# Designing a minibinder for a GyrI-like protein

How can a small protein satisfy a surface that mixes strand edges, hydrophobic patches and scattered charges? Strand edges offer backbone hydrogen bonds, nonpolar patches call for matching shapes, and charged groups are costly to bury without partners. That is the problem posed by this target, a bacterial GyrI-like small molecule binding domain-containing protein.

Target sequence: MSKKGEYKIPNYFDFVVPPLEGFWWQEGIEGVDYSNKQNFKFISLIRMPDFVTKEVFEWAIKQITEKKKEDFSKVEFFSYYEGTCVQCMHIGPYDKEPETVTKMHEYMISEGYELDINEMRFHHEIYISDVRKTAPEKLKTVIRHPIRKK

Starting binder, 76 residues: QIEKIYIATGSKPFVKKDENALEKYLEYLNKPSNPSEDDLKKKLIFLRLRTKDKEEARKIFSAIIEEILKANSSSQ

A model of the two together, with the target as the first chain:
């Protein structure tokens, strides 16, 4: 177990644990095909401030592994260029997301952009609500789709 | 129903510690943004875990973050 205040991180600030996020993609498909959700690959993510370098991450994994005596090796440090996105908060059950996405894409097109979901840029969700505590019709999920100028 | 739709970039929704964190994340996420060249080049940093079990992921990520916070929080 580490000693409090022993490990100093440059540019550190206290921050609140942010919402959980997720990336989805479908192998060999650009864009999104809601008719076949079984093809979706999924990764759970959480944002980290810039001061969490790979070295800080590795230190933290070592500390928590020793402290909890559990295996944390499946957690990865990951960096990603998200770029320009269209976004909207979806309020409701996850299976109604295509309705929200349709409106997002209409707006995207009207603003002179086109969809840019591919192997490098993902369908992205930010999970504001806790599904264990929130009725499906009240779930809040931010959806971000990468876009590019036409 | 559909909330306001935005063109957004460079999402870095970190709220320094206070009591209204969720409200501030929502406020940030709902603001329109104008990307700068630097924002478009900014890498976002994540922890990631290849699981669909969101509750497991929340627990694991929170534990790691709390370890970082404990080591660096304002000392007594």
């Amino acid at each position: 177990m580490s000693k409090k205040g022993e490990y100093k991180i440059p540019n550190y600030f206290d921050f609140v644990v942010p919402p959980l996020e997720g990336f989805w993609w479908q192998e060999g498909i650009e864009g999104v095909d809601y008719s076949n959700k079984q093809n979706f690959k999924f990764i759970s993510l959480i944002r980290m401030p810039d001061f969490v370098t790979k070295e800080v991450f590795e230190w933290a994994i070592k500390q928590i592994t020793e402290k909890k005596k559990e295996d944390f090796s499946k957690v990865e440090f990951f960096s990603y260029y998200e770029g320009t996105c269209v976004q909207c908060m979806h309020i409701g059950p996850y299976d109604k997301e295509p309705e929200t996405v349709t409106k997002m894409h209409e707006y995207m097109i009207s603003e002179g952009y086109e969809l840019d979901i591919n192997e490098m840029r993902f369908h992205h969700e930010i999970y504001i609500s806790d599904v264990r505590k929130t009725a499906p019709e009240k779930l809040k999920t931010v959806i971000r789709h990468p876009i590019r100028k036409k | 129903q559909i909330e306001k739709i935005y063109i957004a970039t460079g999402s870095k929704p970190f709220v320094k510690k206070d009591e209204n964190a969720l409200e501030k994340y929502l406020e940030y996420l709902n603001k329109p943004s104008n990307p700068s060249e630097d924002d478009l080049k900014k890498k976002l940093i994540f922890l990631r875990l290849r699981t669909k079990d969101k509750e497991e992921a929340r627990k694991i990520f929170s534990a790691i973050i709390e370890e970082i916070l404990k080591a660096n929080s304002s000392s007594q």

All structures and outcomes here come from computation, and none from measurement. Each design modifies the running best, initially the starting binder. Target residues are always introduced as such; all others belong to the binder.

## Design 1: Y6F, L26I, L40I

A colleague thinks Y6F, L26I and L40I weaken the starting binder. Is that so?

Prediction: No, binding is expected to strengthen. F6 sheds a hydroxyl but keeps its backbone hydrogen bond and packing with target Q87. I26 still meets target I128, while I40 loosens its contact with target G83. Elsewhere, K17 reaches target D14. These small shifts do not clearly explain the gain. All three substitutions carry forward.

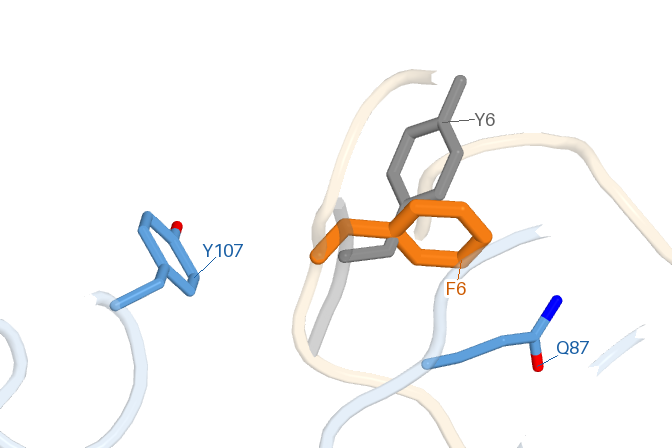
Y6F beside target Q87 and Y107, with the old side chain gray, the new one orange and target residues blue. Throughout, dashed lines are the polar contacts of just the one model drawn; some don't hold up in repeat predictions, and the text doesn't count them.

## Design 2: L44A, F46L

If built, would the L44A, F46L design beat the running best?

Prediction: Probably not; they are modelled as even. A44 trades packing against target R47 for target Y80 and E82, and L46 reaches the same residues as the phenylalanine. Both retain their backbone hydrogen bonds, which may explain why smaller side chains suffice. Neither is kept.

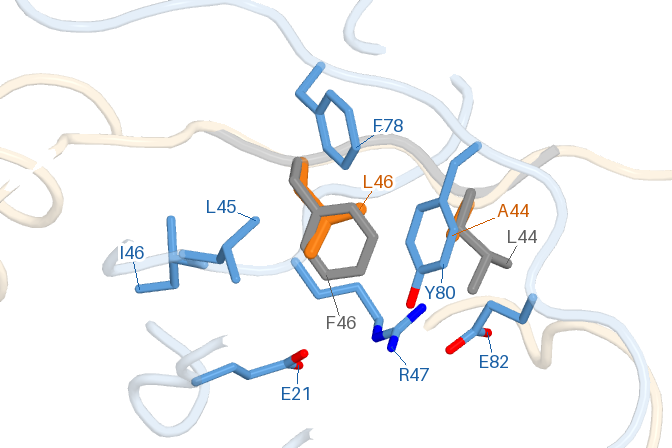
F46L and L44A among target L45, R47, F78, Y80 and E82.

## Design 3: N30L, K43E

Would N30L and K43E make binding any different from the running best?

Prediction: Yes, it is computed to be stronger. L30 meets target M89 as the asparagine does, but offers that methionine a nonpolar partner. E43 keeps contact with target S79 and Y81, and its carboxylate can accept the new hydrogen bond from the serine. Either substitution could be responsible, and both join the running best.

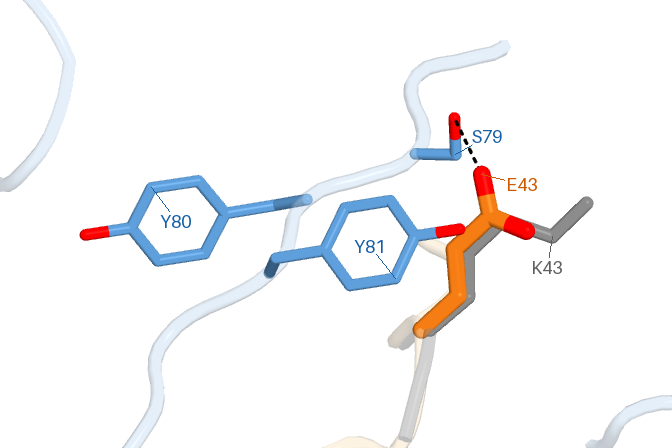
K43E beside target S79, Y80 and Y81.

## Design 4: K12L, I60T, S75N

Is it true that K12L, I60T and S75N bring poorer binding than the running best?

Prediction: No, modelled binding is comparable. L12 loses the backbone hydrogen bond to target R47, T60 still rests against target F72, and N75 gives up only a glancing contact with target E6. These positions seem undemanding. The running best stands.

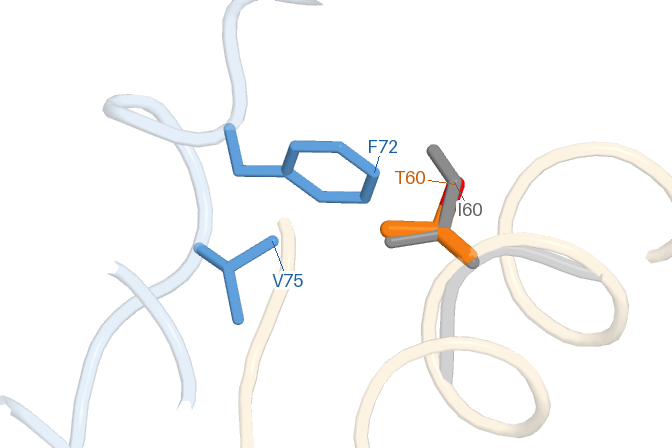
I60T near target F72 and V75.

## Design 5: K12Y, F14I, L47I

Would a binder built with K12Y, F14I and L47I outdo the running best?

Prediction: Probably not; it is expected to fall short. Y12 adds a hydrogen bond to target E21, I14 exchanges target F13 for target P18, and I47 keeps its partners. Nearby, G10 loses its backbone hydrogen bonds to target R47 and E82. A disturbed loop may outweigh the added contacts, though no substitution is isolated. All are dropped.

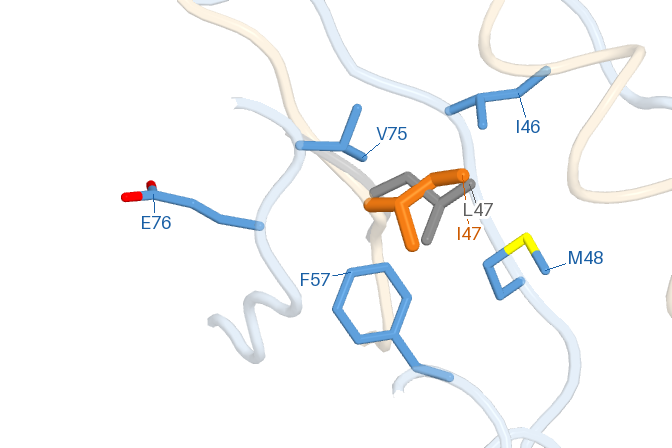
L47I among target I46, M48 and F57.

## Design 6: K12L, I60T

Would K12L and I60T alone change how the running best binds?

Prediction: No, essentially no difference is computed. Again the backbone bond to target R47 disappears, while L44 gains contact with that arginine. Threonine, branched like isoleucine, appears to offer enough surface for target F72. Omitting S75N evidently matters little, and the pair is not adopted.

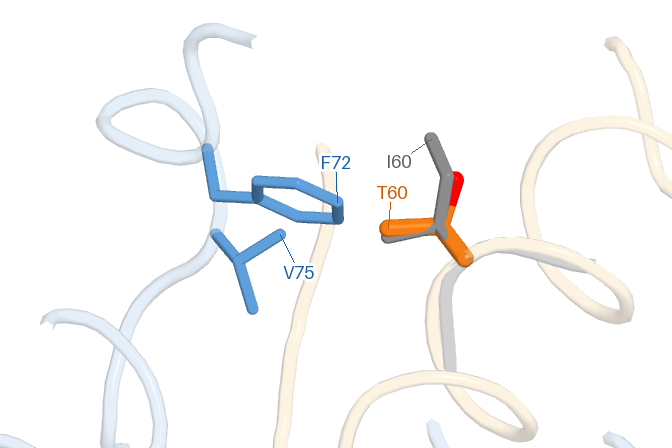
I60T beside target F72 and V75.

## Design 7: A8F, I45A

A colleague expects A8F with I45A to bind more poorly than the running best. Does the model agree?

Prediction: Yes, predicted binding weakens. F8 adds packing against target C85 and R144, but A45 no longer packs against target M48 and S79. The hydrogen bonds from G10 and E43 also vanish. Shrinking I45 may leave a hollow, or the new ring may displace the neighboring loop. Both are discarded.

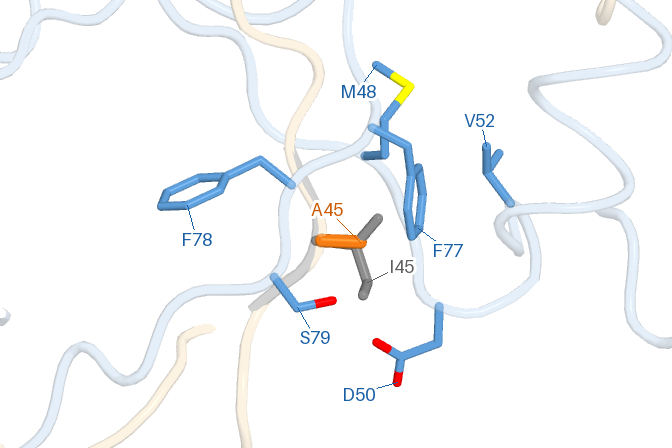
I45A among target M48, F77 and S79.

## Design 8: K12I, V15E

Assuming the K12I, V15E design were made, would it surpass the running best?

Prediction: Probably not; a tie is expected. I12 preserves the hydrogen bond to target R47, which uses the backbone and needs no lysine. Position 15 only skims target D14 and F15 either way, so its new charge can probably stay in water. Nothing carries forward.

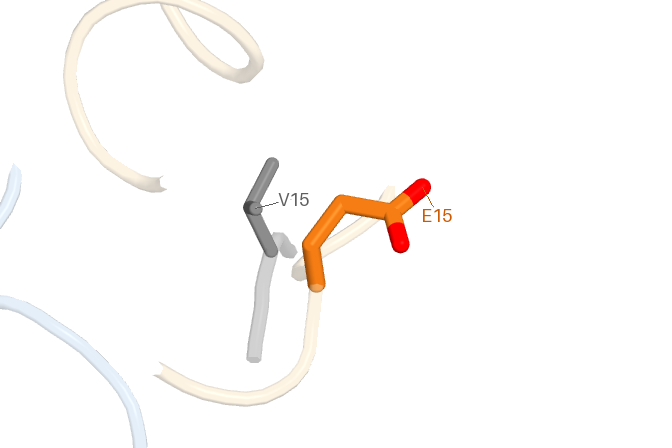
V15E, with no target residue close enough to be drawn.

## Design 9: L47V, L49M, N72S

Would L47V, L49M and N72S set binding apart from the running best?

Prediction: No, modelled binding is much the same. V47 loses packing with target I46, and M49 with target V75, but both keep their backbone pairing. S72 lets go of target I9 while still touching target Y12. A new salt bridge between E56 and target K74 may compensate. The running best is unchanged.

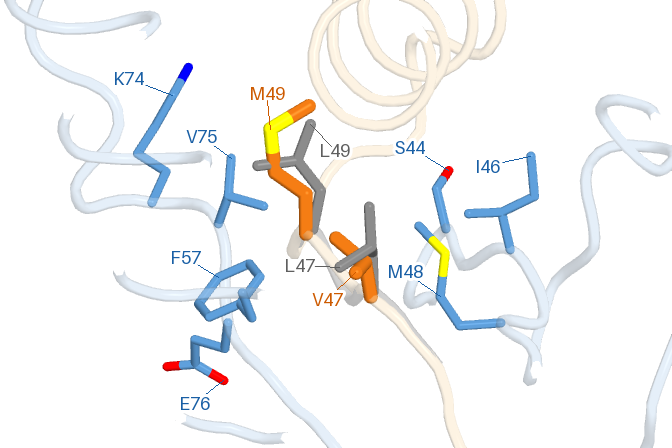
L47V and L49M near target S44, I46, M48, K74 and V75.

## Design 10: Q1D, T9E, F61M

Is a colleague justified in thinking that Q1D, T9E and F61M weaken the running best?

Prediction: Yes, computed binding is poorer. D1 drifts from the target, E9 settles against target T84, and M61 loses the ring's contact with target L20. G10 again forfeits its hydrogen bonds. Reduced hydrophobic packing or a shifted loop could each explain the decline. None is retained.

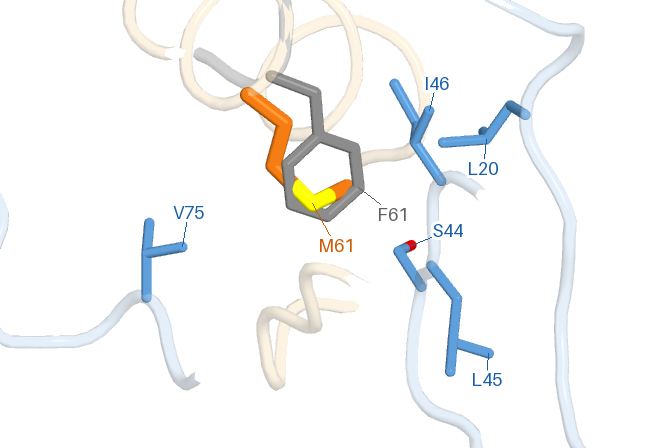
F61M among target L20, S44, L45 and I46.

## Design 11: T9I, Y25S, N72Q

If built, would the T9I, Y25S, N72Q design beat the running best?

Prediction: Probably not; it is predicted to trail. I9 remains marginal, and Q72 keeps the asparagine's contacts while adding a hydrogen bond to target Y7. S25, however, abandons target P18 and P19. Aromatic rings stack well on proline, making Y25S the likeliest cause, though it is not tested alone. The set is rejected.

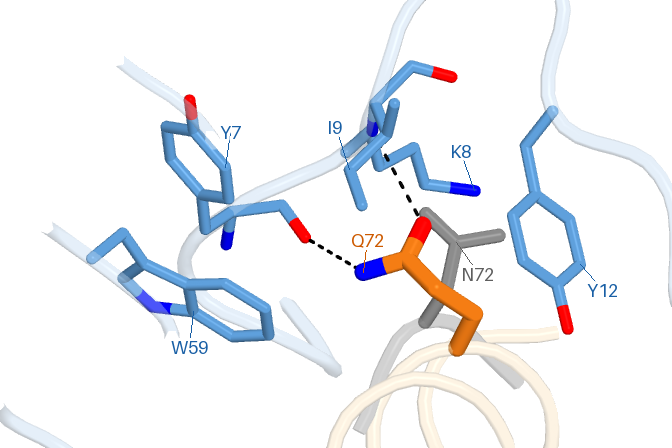
N72Q beside target Y7, I9 and Y12.

## Design 12: I40V, I64T

Would I40V and I64T leave binding any different from the running best?

Prediction: No, essentially no change is expected. V40 gains a backbone hydrogen bond to target Y81, while the smaller, more polar T64 only grazes target I61, F72 and V75, where isoleucine packs. The effects may cancel, or both may be minor. Neither substitution is kept.

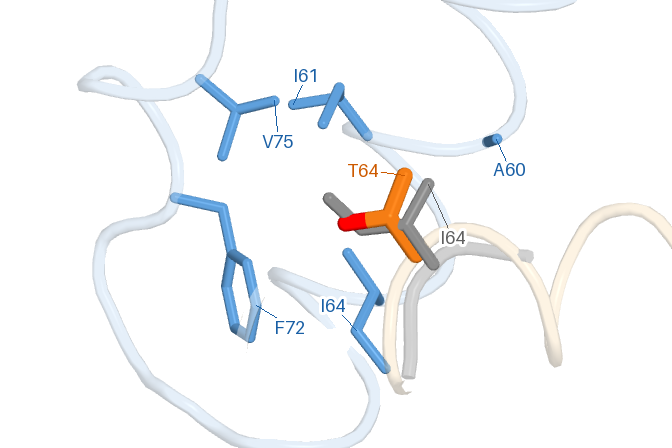
I64T among target I61, F72 and V75.

## Design 13: G10N, E55I

Is it true, as a colleague suspects, that the G10N, E55I design binds less well than the running best?

Prediction: Yes, modelled binding drops. N10 loses the backbone hydrogen bonds to target R47 and E82, perhaps because they need a conformation that favors glycine. I55 still touches target R132 but cannot form the salt bridge, although it removes a repulsion with target D130. Either loss could matter, and both substitutions are dropped.

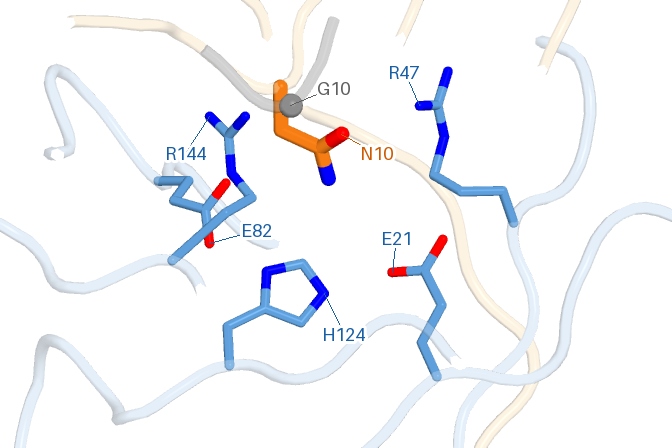
G10N near target R47, E82 and R144.

## Design 14: I5L, T51L

Would a design carrying I5L and T51L overtake the running best?

Prediction: Probably not; they are computed to be level. L5 leaves target K103 but stays against target C88, M104 and Y107. L51 loses a backbone hydrogen bond to target S44. New backbone pairing of Q1 and E3 with target I91 and M89 may offset this. The running best stays.

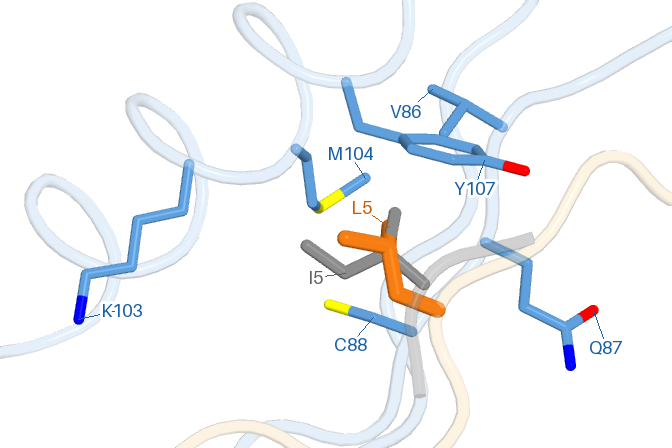
I5L among target C88, K103, M104 and Y107.

## Design 15: V15K, K54V, S75V

Would V15K, K54V and S75V alter binding relative to the running best?

Prediction: Yes, it is expected to be weaker. Positions 15 and 75 hardly engage the target before or after. V54 meets target R132 in place of target L20 and Y127, suggesting that lysine's long hydrocarbon stem reaches a surface that valine cannot. None carries forward.

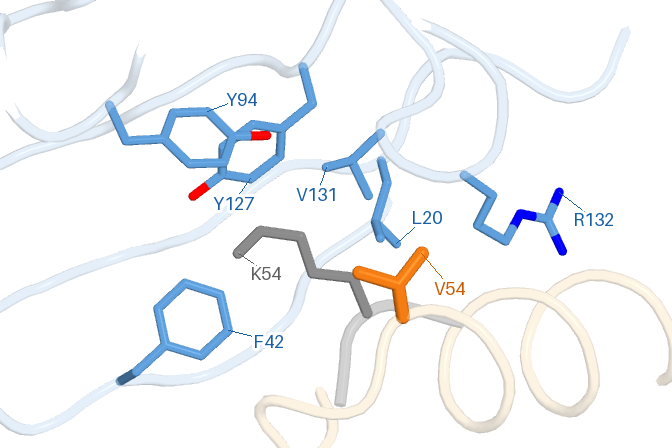
K54V near target L20, Y127 and R132.

## Design 16: L22I, R48M, E67K

A colleague thinks L22I, R48M and E67K set the running best back. Do they?

Prediction: Yes, predicted binding is poorer. I22 loses target P19. M48 retains its packing and backbone pairing but not the salt bridge with target E76. E67K turns attraction to target K67 into repulsion. Poorer charge matching is a plausible cause, though the lost packing may contribute. All are set aside.

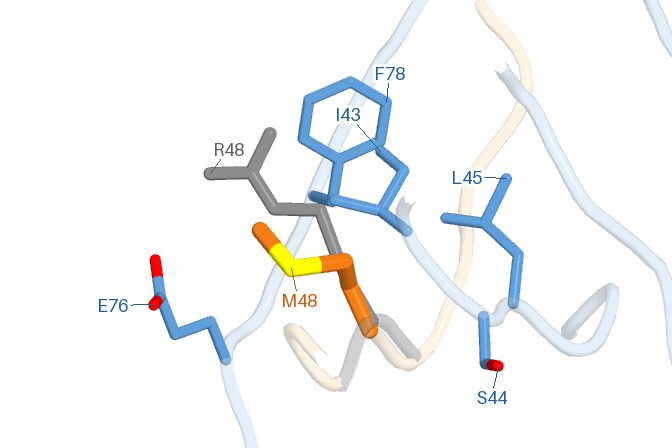
R48M among target I43, L45, E76 and F78.

## The overall best

Design 3 is the overall best, carrying Y6F, L26I, N30L, L40I and K43E. It is predicted to bind far better than the starting binder, and its interface is modelled with confidence.

Final sequence: QIEKIFIATGSKPFVKKDENALEKYIEYLLKPSNPSEDDIKKELIFLRLRTKDKEEARKIFSAIIEEILKANSSSQ

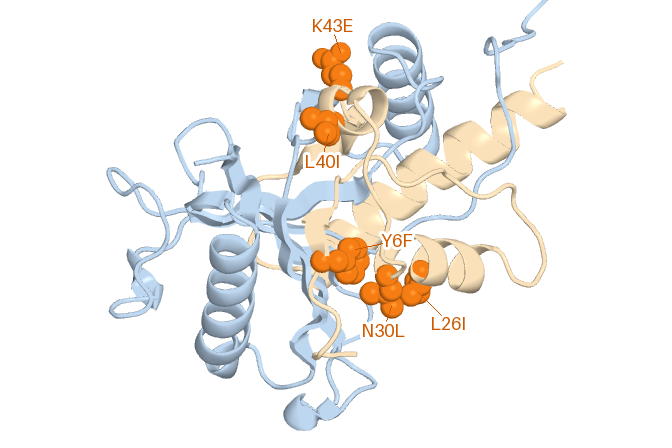
The whole final complex, with the target pale blue, the binder pale orange and side chains that differ from the start as orange spheres.

## What this target wants

The predictions favor a binder that pairs backbone to backbone with the target: F6 and A8 with target Q87 and C85, and residues 44 to 49 between target segments 44 to 48 and 76 to 80. Around this framework they favor leucine at 30 beside target M89 and a hydrogen bond acceptor at 43 for target S79.

Because substitutions come in groups, individual preferences remain inferences. The modelled interface appears to rely on aromatic rings at 14, 25 and 61, a substantial hydrophobic side chain at 45, and a long one at 54. R48, E55 and E67 supply opposite charges for target E76, R132 and K67. Glycine at 10 seems worth preserving, since every design that loses its backbone hydrogen bonds fares worse.

Positions 44, 46, 60, 64 and 72 tolerate the smaller residues tried. The predictions argue against disturbing the loop around G10, stripping the ring from target P18 and P19, or placing a positive charge at 67 opposite target K67.